Swapping side chains on a minibinder for a bacterial DNA methyltransferase

The target is a bacterial DNA (cytosine-5-)-methyltransferase, and the binder is a 66-residue helical protein.

Target sequence: MKNFDPNTMRPRDNSVIRSVVSLFSGCGGLDLGFCGGFRFLGRDYERLPFSVVWASDLNVAACETYQHNLKHPIICGDIWEQLDKLPVHADVVIGGFPCQDVSVNGKGQAENGERTILYKAMIEAIRRLRPVAFVAENVKGLVSRKTFHQRLTEDFHALEDYKISQRVYMAANYGVPQKRERLFIVGMRGKKPFEHPAPSSPEWVTAGEALRDLESRSEDPKFSHIWSKAAASPDQGSRRLKKDAPATTIRAEHHGNTQWHYSLERRISLREAARLQSFPDDFVFSSGMRETERQIGNAVPPVLAWHIASALRDQIT

Starting design: MKKYSQEEIKKEFDLFVKASGAKTADEIRQAILLQLHNAKTQEDKNFFYSLYYFFQTQYEKYLKER

Folding the sequences together gives this model.
Amino acid sequence: MKNFDPNTMRPRDNSVIRSVVSLFSGCGGLDLGFCGGFRFLGRDYERLPFSVVWASDLNVAACETYQHNLKHPIICGDIWEQLDKLPVHADVVIGGFPCQDVSVNGKGQAENGERTILYKAMIEAIRRLRPVAFVAENVKGLVSRKTFHQRLTEDFHALEDYKISQRVYMAANYGVPQKRERLFIVGMRGKKPFEHPAPSSPEWVTAGEALRDLESRSEDPKFSHIWSKAAASPDQGSRRLKKDAPATTIRAEHHGNTQWHYSLERRISLREAARLQSFPDDFVFSSGMRETERQIGNAVPPVLAWHIASALRDQIT
Amino acid sequence: MKKYSQEEIKKEFDLFVKASGAKTADEIRQAILLQLHNAKTQEDKNFFYSLYYFFQTQYEKYLKER
Repeated sequence: MKNFDPNTMRPRDNSVIRSVVSLFSGCGGLDLGFCGGFRFLGRDYERLPFSVVWASDLNVAACETYQHNLKHPIICGDIWEQLDKLPVHADVVIGGFPCQDVSVNGKGQAENGERTILYKAMIEAIRRLRPVAFVAENVKGLVSRKTFHQRLTEDFHALEDYKISQRVYMAANYGVPQKRERLFIVGMRGKKPFEHPAPSSPEWVTAGEALRDLESRSEDPKFSHIWSKAAASPDQGSRRLKKDAPATTIRAEHHGNTQWHYSLERRISLREAARLQSFPDDFVFSSGMRETERQIGNAVPPVLAWHIASALRDQIT
Repeated sequence: MKKYSQEEIKKEFDLFVKASGAKTADEIRQAILLQLHNAKTQEDKNFFYSLYYFFQTQYEKYLKER
């Protein structure tokens, strides 16, 4: 049995640990950023006072990647069936809800009913847990789906006692070597909305800076430095990375349009894609290639998530 | 992840609460979260997650009786 040290068992001033419930957790990019305590491209991202106590995702392979790296229990299953298993208390709710099942077709009805409207599961979790803050993420394109975005915005604003703010983030402004835009919807209980962090650096990290040391490295499956050998399409040149710029967006569903390396005659590797999403090199992917591409492409970049989490730490008391 | 019997974890929970000096549900929750946050090994993480989940059953029961 453990020997408990009384001097380390009680919080001190400014040492409150915030419990986190994570929904739609995927492989854990958002969660890793909230936890902090990782190194990326020679920079340390300090531990943050967040502890994930409950996580859920539908995809079994993503849950396995999550558990292996984050060492937190995760429930693999339908979020609607998992809501009754939420903890009694959480300080923060985080989640990157998917948008794929929200097309309105025919009679103006969602296909397969309202269960496919997954942000509503997050709203229900927020209502039950009454967190001091929540952080929801989606693709930038959600903003262009005006009717859906308006309804979603109204539903988040209907949450009692929360001040809501939204921002489209450019990940390259925060040290991620990728031109990736993502919508964040942040709710703060109390009188003031979340003040979104200013860009952390005016200097963008380029694909060359992120990937240069891998140019001479042979394929290494244990490191996920492996790439697709599928034949090139006629327009492959338009999908080649530029060495002197951040990467184009790393997508989960690329339909054969995976980016090519900026100078080598190959597609980028899974490890290269993970770096362009700001995953540290010690993050382990053990799924097959296509499934790993989806995990990487669906993830919130950990470094972007860290900057948002760091700002949140400073604004919740 | 190592599993603890209900009897084992209850005993460890009672010892933990006593050693922490925590008097309220919120103080107990924070004490466990602090240990979880500071855990260096997977074994320690698993232990403090087990304490946290056991505490959830006690916290929930307490609220239902009120």

The binder's first helix rests against the target's N-terminal loop, around Phe4 and Met9. Its second helix runs past target Ile17 and Arg47, and its third reaches across to target Val53, Pro73 and Val88. Every structure here, and every gain, loss or tie, comes from computation and not from measurement.

1. What happens when binder glutamine 56 is swapped to methionine? In the third helix, Gln56 touches target Pro87 and hydrogen-bonds to the backbone of Val88. Result: predicted binding is stronger, and Met56 is kept. It gives up the hydrogen bond but stays against Pro87, suggesting that a flexible nonpolar chain suits this greasy patch.

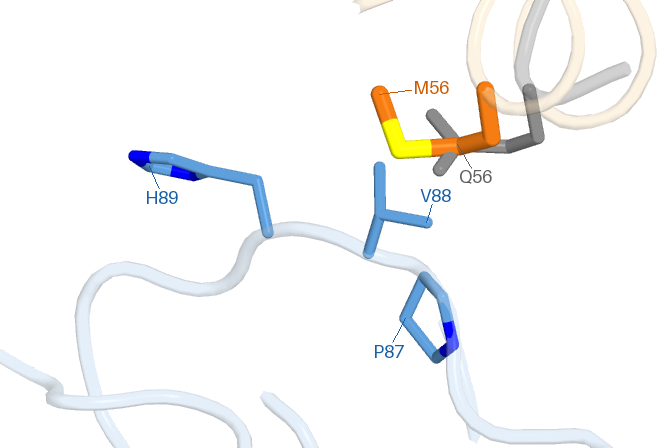
Glutamine 56 to methionine beside target Pro87, Val88 and His89, with the old side chain gray, the new one orange and the target blue. Throughout, dashed lines are the polar contacts of just the one model drawn; the text counts only contacts that most of the models share.

2. How about phenylalanine 16 to leucine together with leucine 33 to isoleucine? Phe16, in the first helix, meets target Phe4 and Met9; Leu33, in the second, meets target Ile17 and Ser19. Result: the pair ranks worse. Leu16 no longer reaches Met9, and Ile33 lets go of Ser19. A looser fit at either site could be responsible.

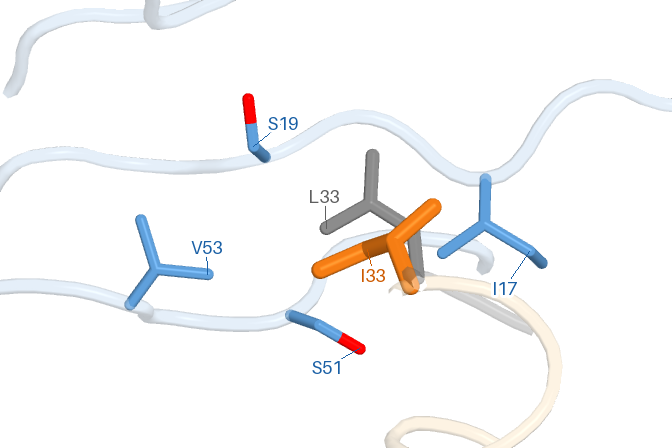
Leucine 33 to isoleucine, with target Ile17, Ser19, Ser51 and Val53.

3. What about histidine 37 to glutamine plus tyrosine 53 to histidine? Binder His37 touches target Ile17 and hydrogen-bonds to Arg47, while binder Tyr53 bonds to the backbone of target Val53. Result: this design ranks better, and both swaps carry forward. Gln37 lies along Arg47 and bonds to the target backbone at Leu48 and Phe50; His53 has no steady partner here. Glutamine's amide plausibly suits that exposed backbone, but neither swap can be credited alone.

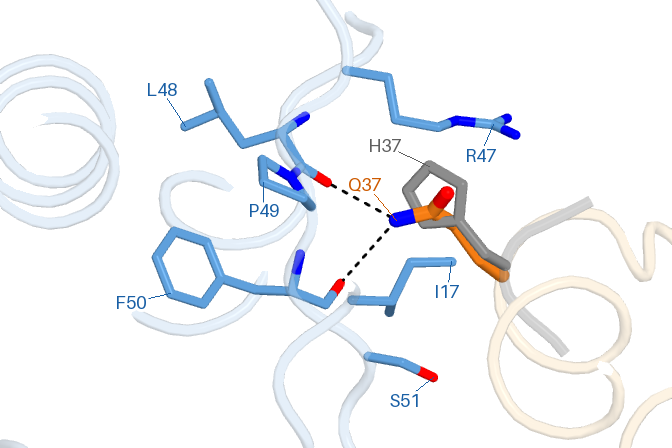
Histidine 37 to glutamine, with target Ile17 and the stretch from Arg47 to Ser51.

4. What does leucine 34 to tyrosine do? This second-helix leucine nestles among target Met9, Arg10, Pro11 and Ile17. Result: predicted binding is weaker than for the best design so far. Tyr34 keeps the same neighbors, so its contacts offer no clear explanation.

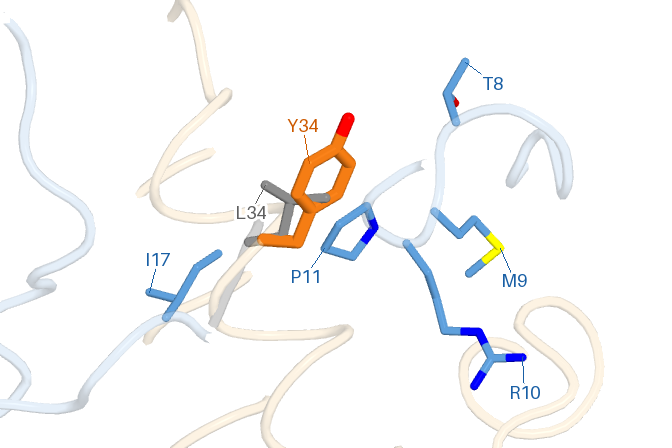
Leucine 34 to tyrosine among target Thr8, Met9, Arg10, Pro11 and Ile17.

5. And leucine 63 to phenylalanine? Near the end of the binder's third helix, Leu63 leans on target Val88 and His89. Result: the design ranks far worse. Phe63 finds no lasting contact with the target, perhaps because the rigid ring cannot settle where leucine did.

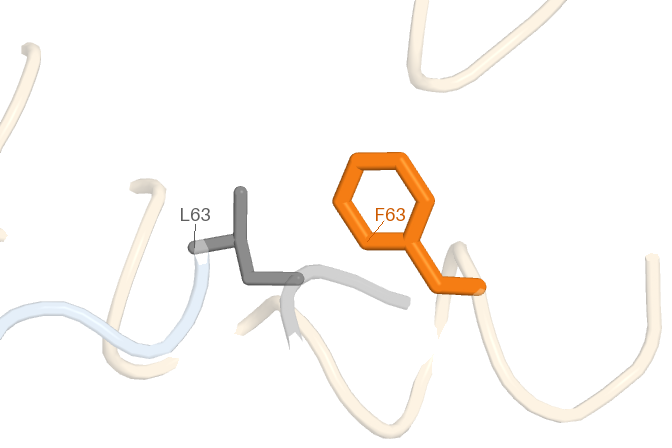
Leucine 63 to phenylalanine, with the old binder laid onto the new pose and no target residue near enough to draw.

6. What does phenylalanine 16 to leucine do by itself? The binder's ring spans target Phe4 and Met9. Result: the swap is predicted to be harmful. Leu16 holds only Phe4, and binder Ala19 also parts from Met9. The smaller side chain probably leaves this hydrophobic cluster underfilled.

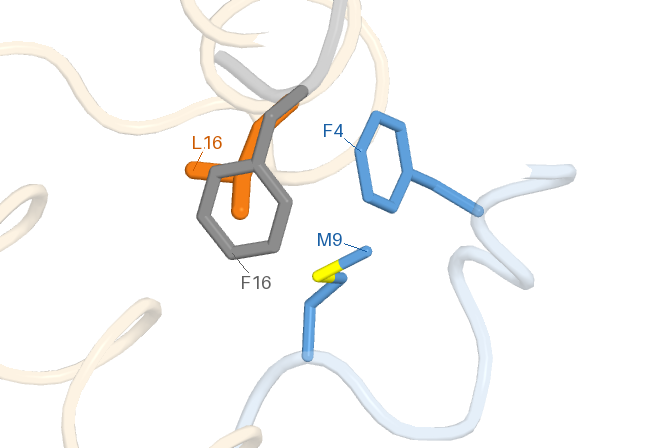
Phenylalanine 16 to leucine beside target Phe4 and Met9.

7. How does tyrosine 52 to phenylalanine fare? Tyr52, in the third helix, sets its ring against target Val53. Result: predicted binding weakens. Phe52 still touches Val53. The missing hydroxyl may matter with target Ser19 nearby, but the contacts do not establish that.

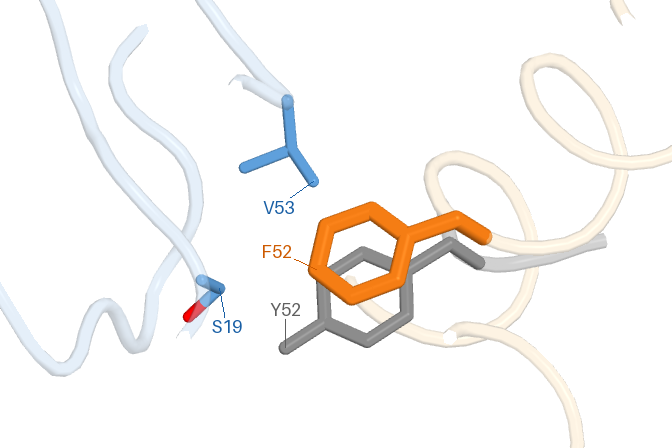
Tyrosine 52 to phenylalanine, with target Ser19 and Val53.

8. What comes of glutamine 35 to phenylalanine? From the second helix, Gln35 hydrogen-bonds to the backbone of target Thr8. Result: predicted binding is much weaker. Phe35 gains contact with target Phe4 and Met9 but cannot make that bond. Extra hydrophobic contact seems a poor trade for a polar anchor on this loop.

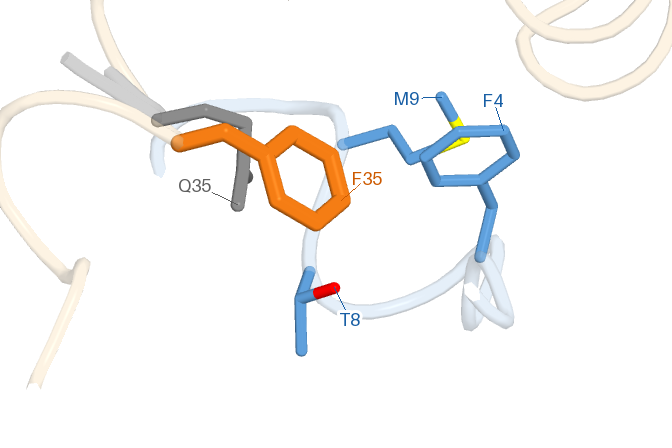
Glutamine 35 to phenylalanine near target Phe4, Thr8 and Met9.

9. What about asparagine 38 to glutamate? In the best design so far, binder Asn38 hydrogen-bonds to target Arg47. Result: it ranks worse. An acid could in principle pair with arginine, yet Glu38 forms no stable contact. A charge without a partner may be a liability here.

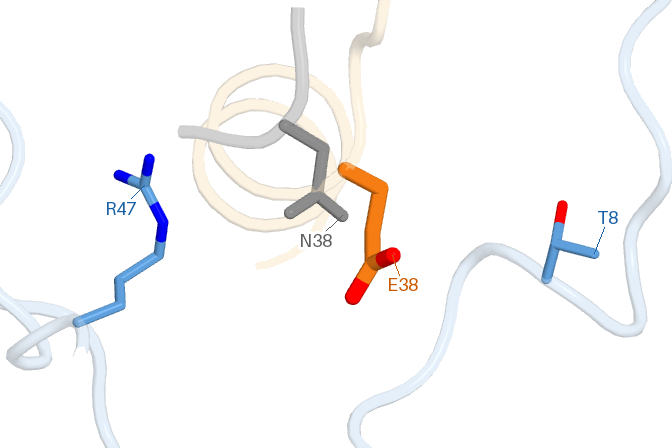
Asparagine 38 to glutamate, with target Thr8 and Arg47.

10. How do glutamate 43 to aspartate and phenylalanine 47 to leucine act together? Both sit in the third helix, where Glu43 grazes target Lys2 and Phe47 lies against Lys2 and Phe4. Result: together they are predicted to be harmful. Asp43 falls out of contact, while Leu47 keeps both partners. Shorter reach or a smaller hydrophobic surface could be the cause; this design cannot separate them.

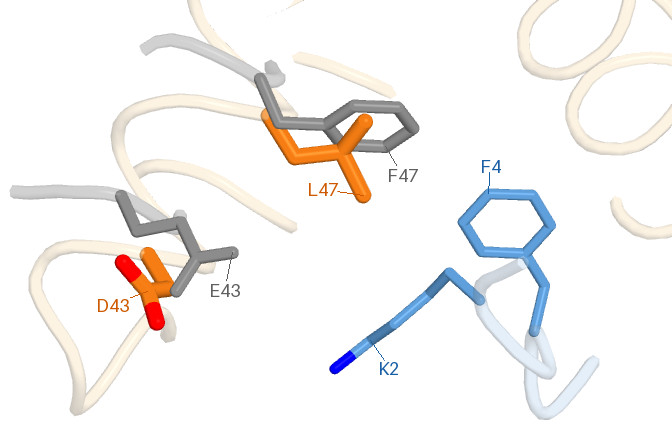
Glutamate 43 to aspartate and phenylalanine 47 to leucine, with target Lys2 and Phe4.

11. What follows from tyrosine 49 to valine? This third-helix tyrosine touches target Val53, His72 and Pro73. Result: the swap is predicted to be helpful and joins the best design so far. Val49 keeps His72 and Pro73, binder Asn46 now meets Pro73, and binder Gln42 moves its hydrogen bond from the backbone of target Lys71 to that of Gln67. A compact side chain may let the helix seat more snugly.

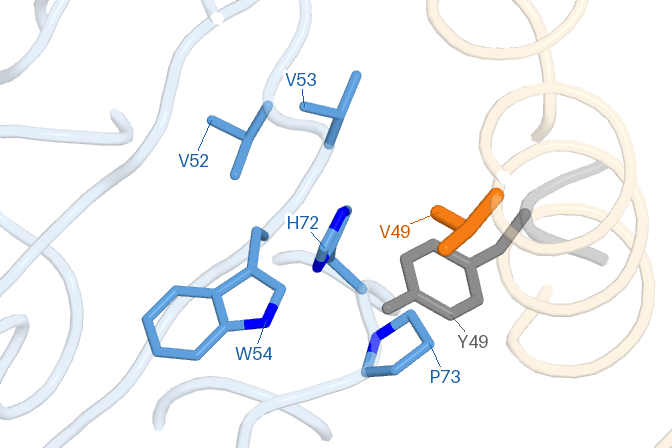
Tyrosine 49 to valine, with target Val52, Val53, Trp54, His72 and Pro73.

12. What does leucine 34 to tyrosine do with Val49 in place? Leu34 still sits among target Met9, Arg10, Pro11 and Ile17. Result: predicted binding is about the same, and leucine stays. Tyr34 again has the same partners. The site apparently has room for a ring, but neither attempt shows a benefit.

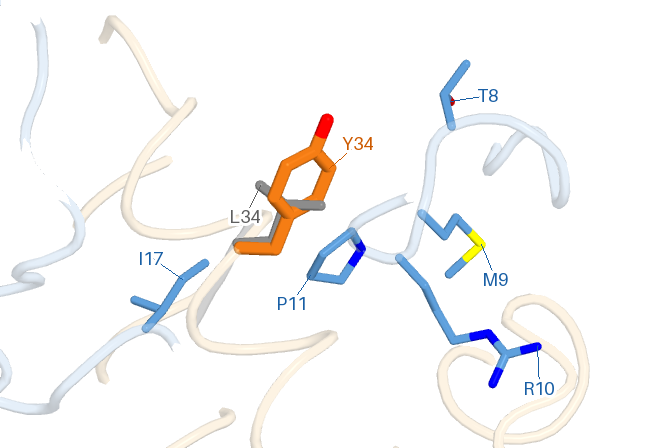
Leucine 34 to tyrosine in the Val49 design, with target Thr8, Met9, Arg10, Pro11 and Ile17.

13. And phenylalanine 16 to leucine in this setting? Phe16 continues to bridge target Phe4 and Met9. Result: the design ranks worse. Leu16 again misses Met9, and binder Leu15 moving against Phe4 does not compensate. The repetition supports the idea that this spot needs the ring's reach.

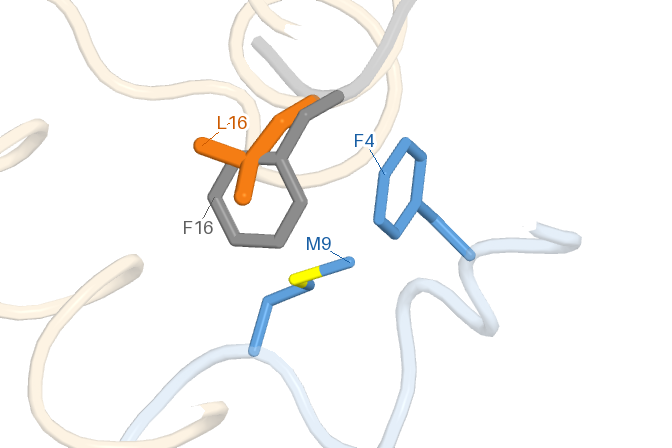
Phenylalanine 16 to leucine in the Val49 design, beside target Phe4 and Met9.

14. What happens with threonine 57 to aspartate? Thr57, in the third helix, has no regular target partner. Result: the swap is predicted to be harmless, but it brings no gain and is not kept. Asp57 only brushes target Val88, so the position probably lies too far out to matter much.

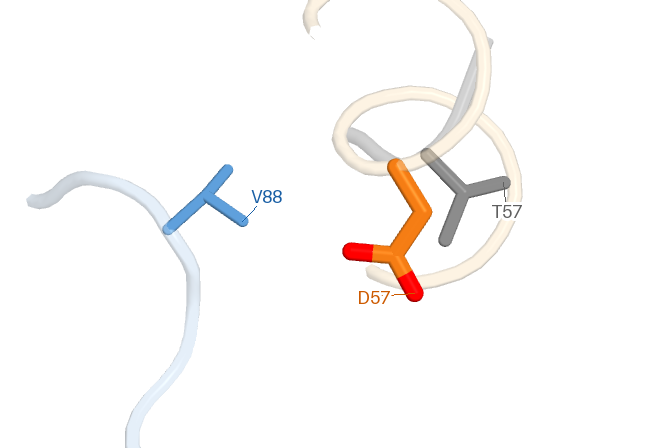
Threonine 57 to aspartate near target Val88.

15. How about lysine 45 to glutamate? Early in the third helix, Lys45 lies along target Lys71 and His72. Result: predicted binding is weaker. Glu45 touches the same residues but forms no salt bridge with Lys71. Lysine's longer hydrocarbon stem may be what counts, though the contacts leave this open.

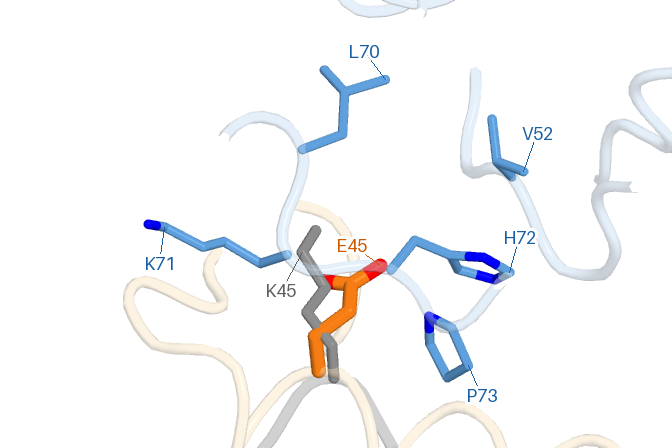
Lysine 45 to glutamate, with target Val52, Leu70, Lys71, His72 and Pro73.

16. What does asparagine 38 to glutamine do? In the current pose, binder Asn38 makes only glancing contact with target Thr8 and Arg47. Result: the ranking is essentially unchanged, and asparagine stays. Gln38 just skims Thr8. This edge position seems to accept either neutral amide, hinting that glutamate's cost came from charge, although it was tried in a different background.

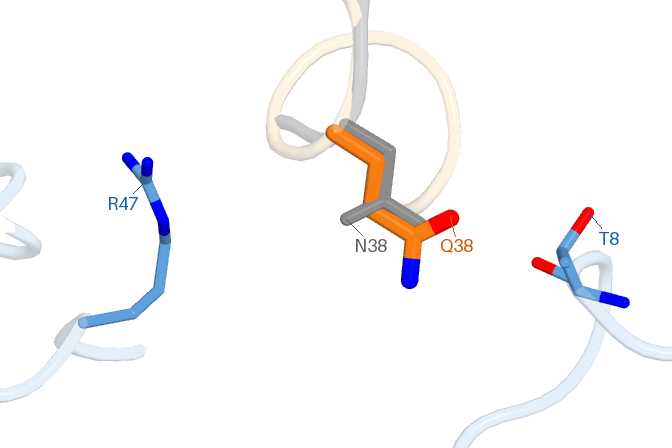
Asparagine 38 to glutamine, with target Thr8 and Arg47.

The best design overall is design 11, which carries glutamine 56 to methionine, histidine 37 to glutamine, tyrosine 53 to histidine and tyrosine 49 to valine. It ranks far better than the start, and its interface is predicted with confidence.

Final design: MKKYSQEEIKKEFDLFVKASGAKTADEIRQAILLQLQNAKTQEDKNFFVSLYHFFMTQYEKYLKER

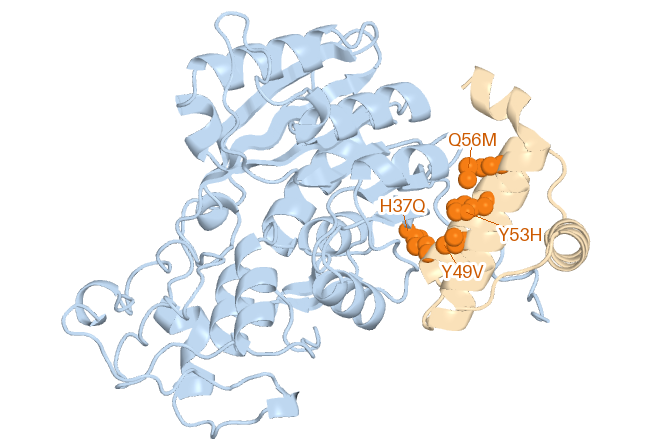
The whole final complex, target pale blue and binder pale orange, with side chains that differ from the start as orange spheres.

So what does this target want? At its N-terminal loop, the predictions favor an aromatic ring at binder position 16 to span Phe4 and Met9, and a glutamine at 35 to bond to the Thr8 backbone. The best design also keeps binder Phe47 against target Phe4, acids at 43 and 44 paired with target Lys2, and leucines at 33 and 34 around target Ile17. Binder Gln37, which arrived together with His53, bonds to the target backbone at Leu48.

Along the third helix, the predictions favor lysine at 45, a compact valine at 49 against target His72 and Pro73, and tyrosine at 52 over target Val53. Nonpolar, nonaromatic Met56 and Leu63 suit the target's Pro87 to His89 loop.

Above all, they argue against phenylalanine at 35 or 63. Leucine at 16, phenylalanine at 52 and glutamate at 38 or 45 are also disfavored, and tyrosine at 34 is neutral at best. A nearby positive charge on the target is not, by itself, a reason to add an acid.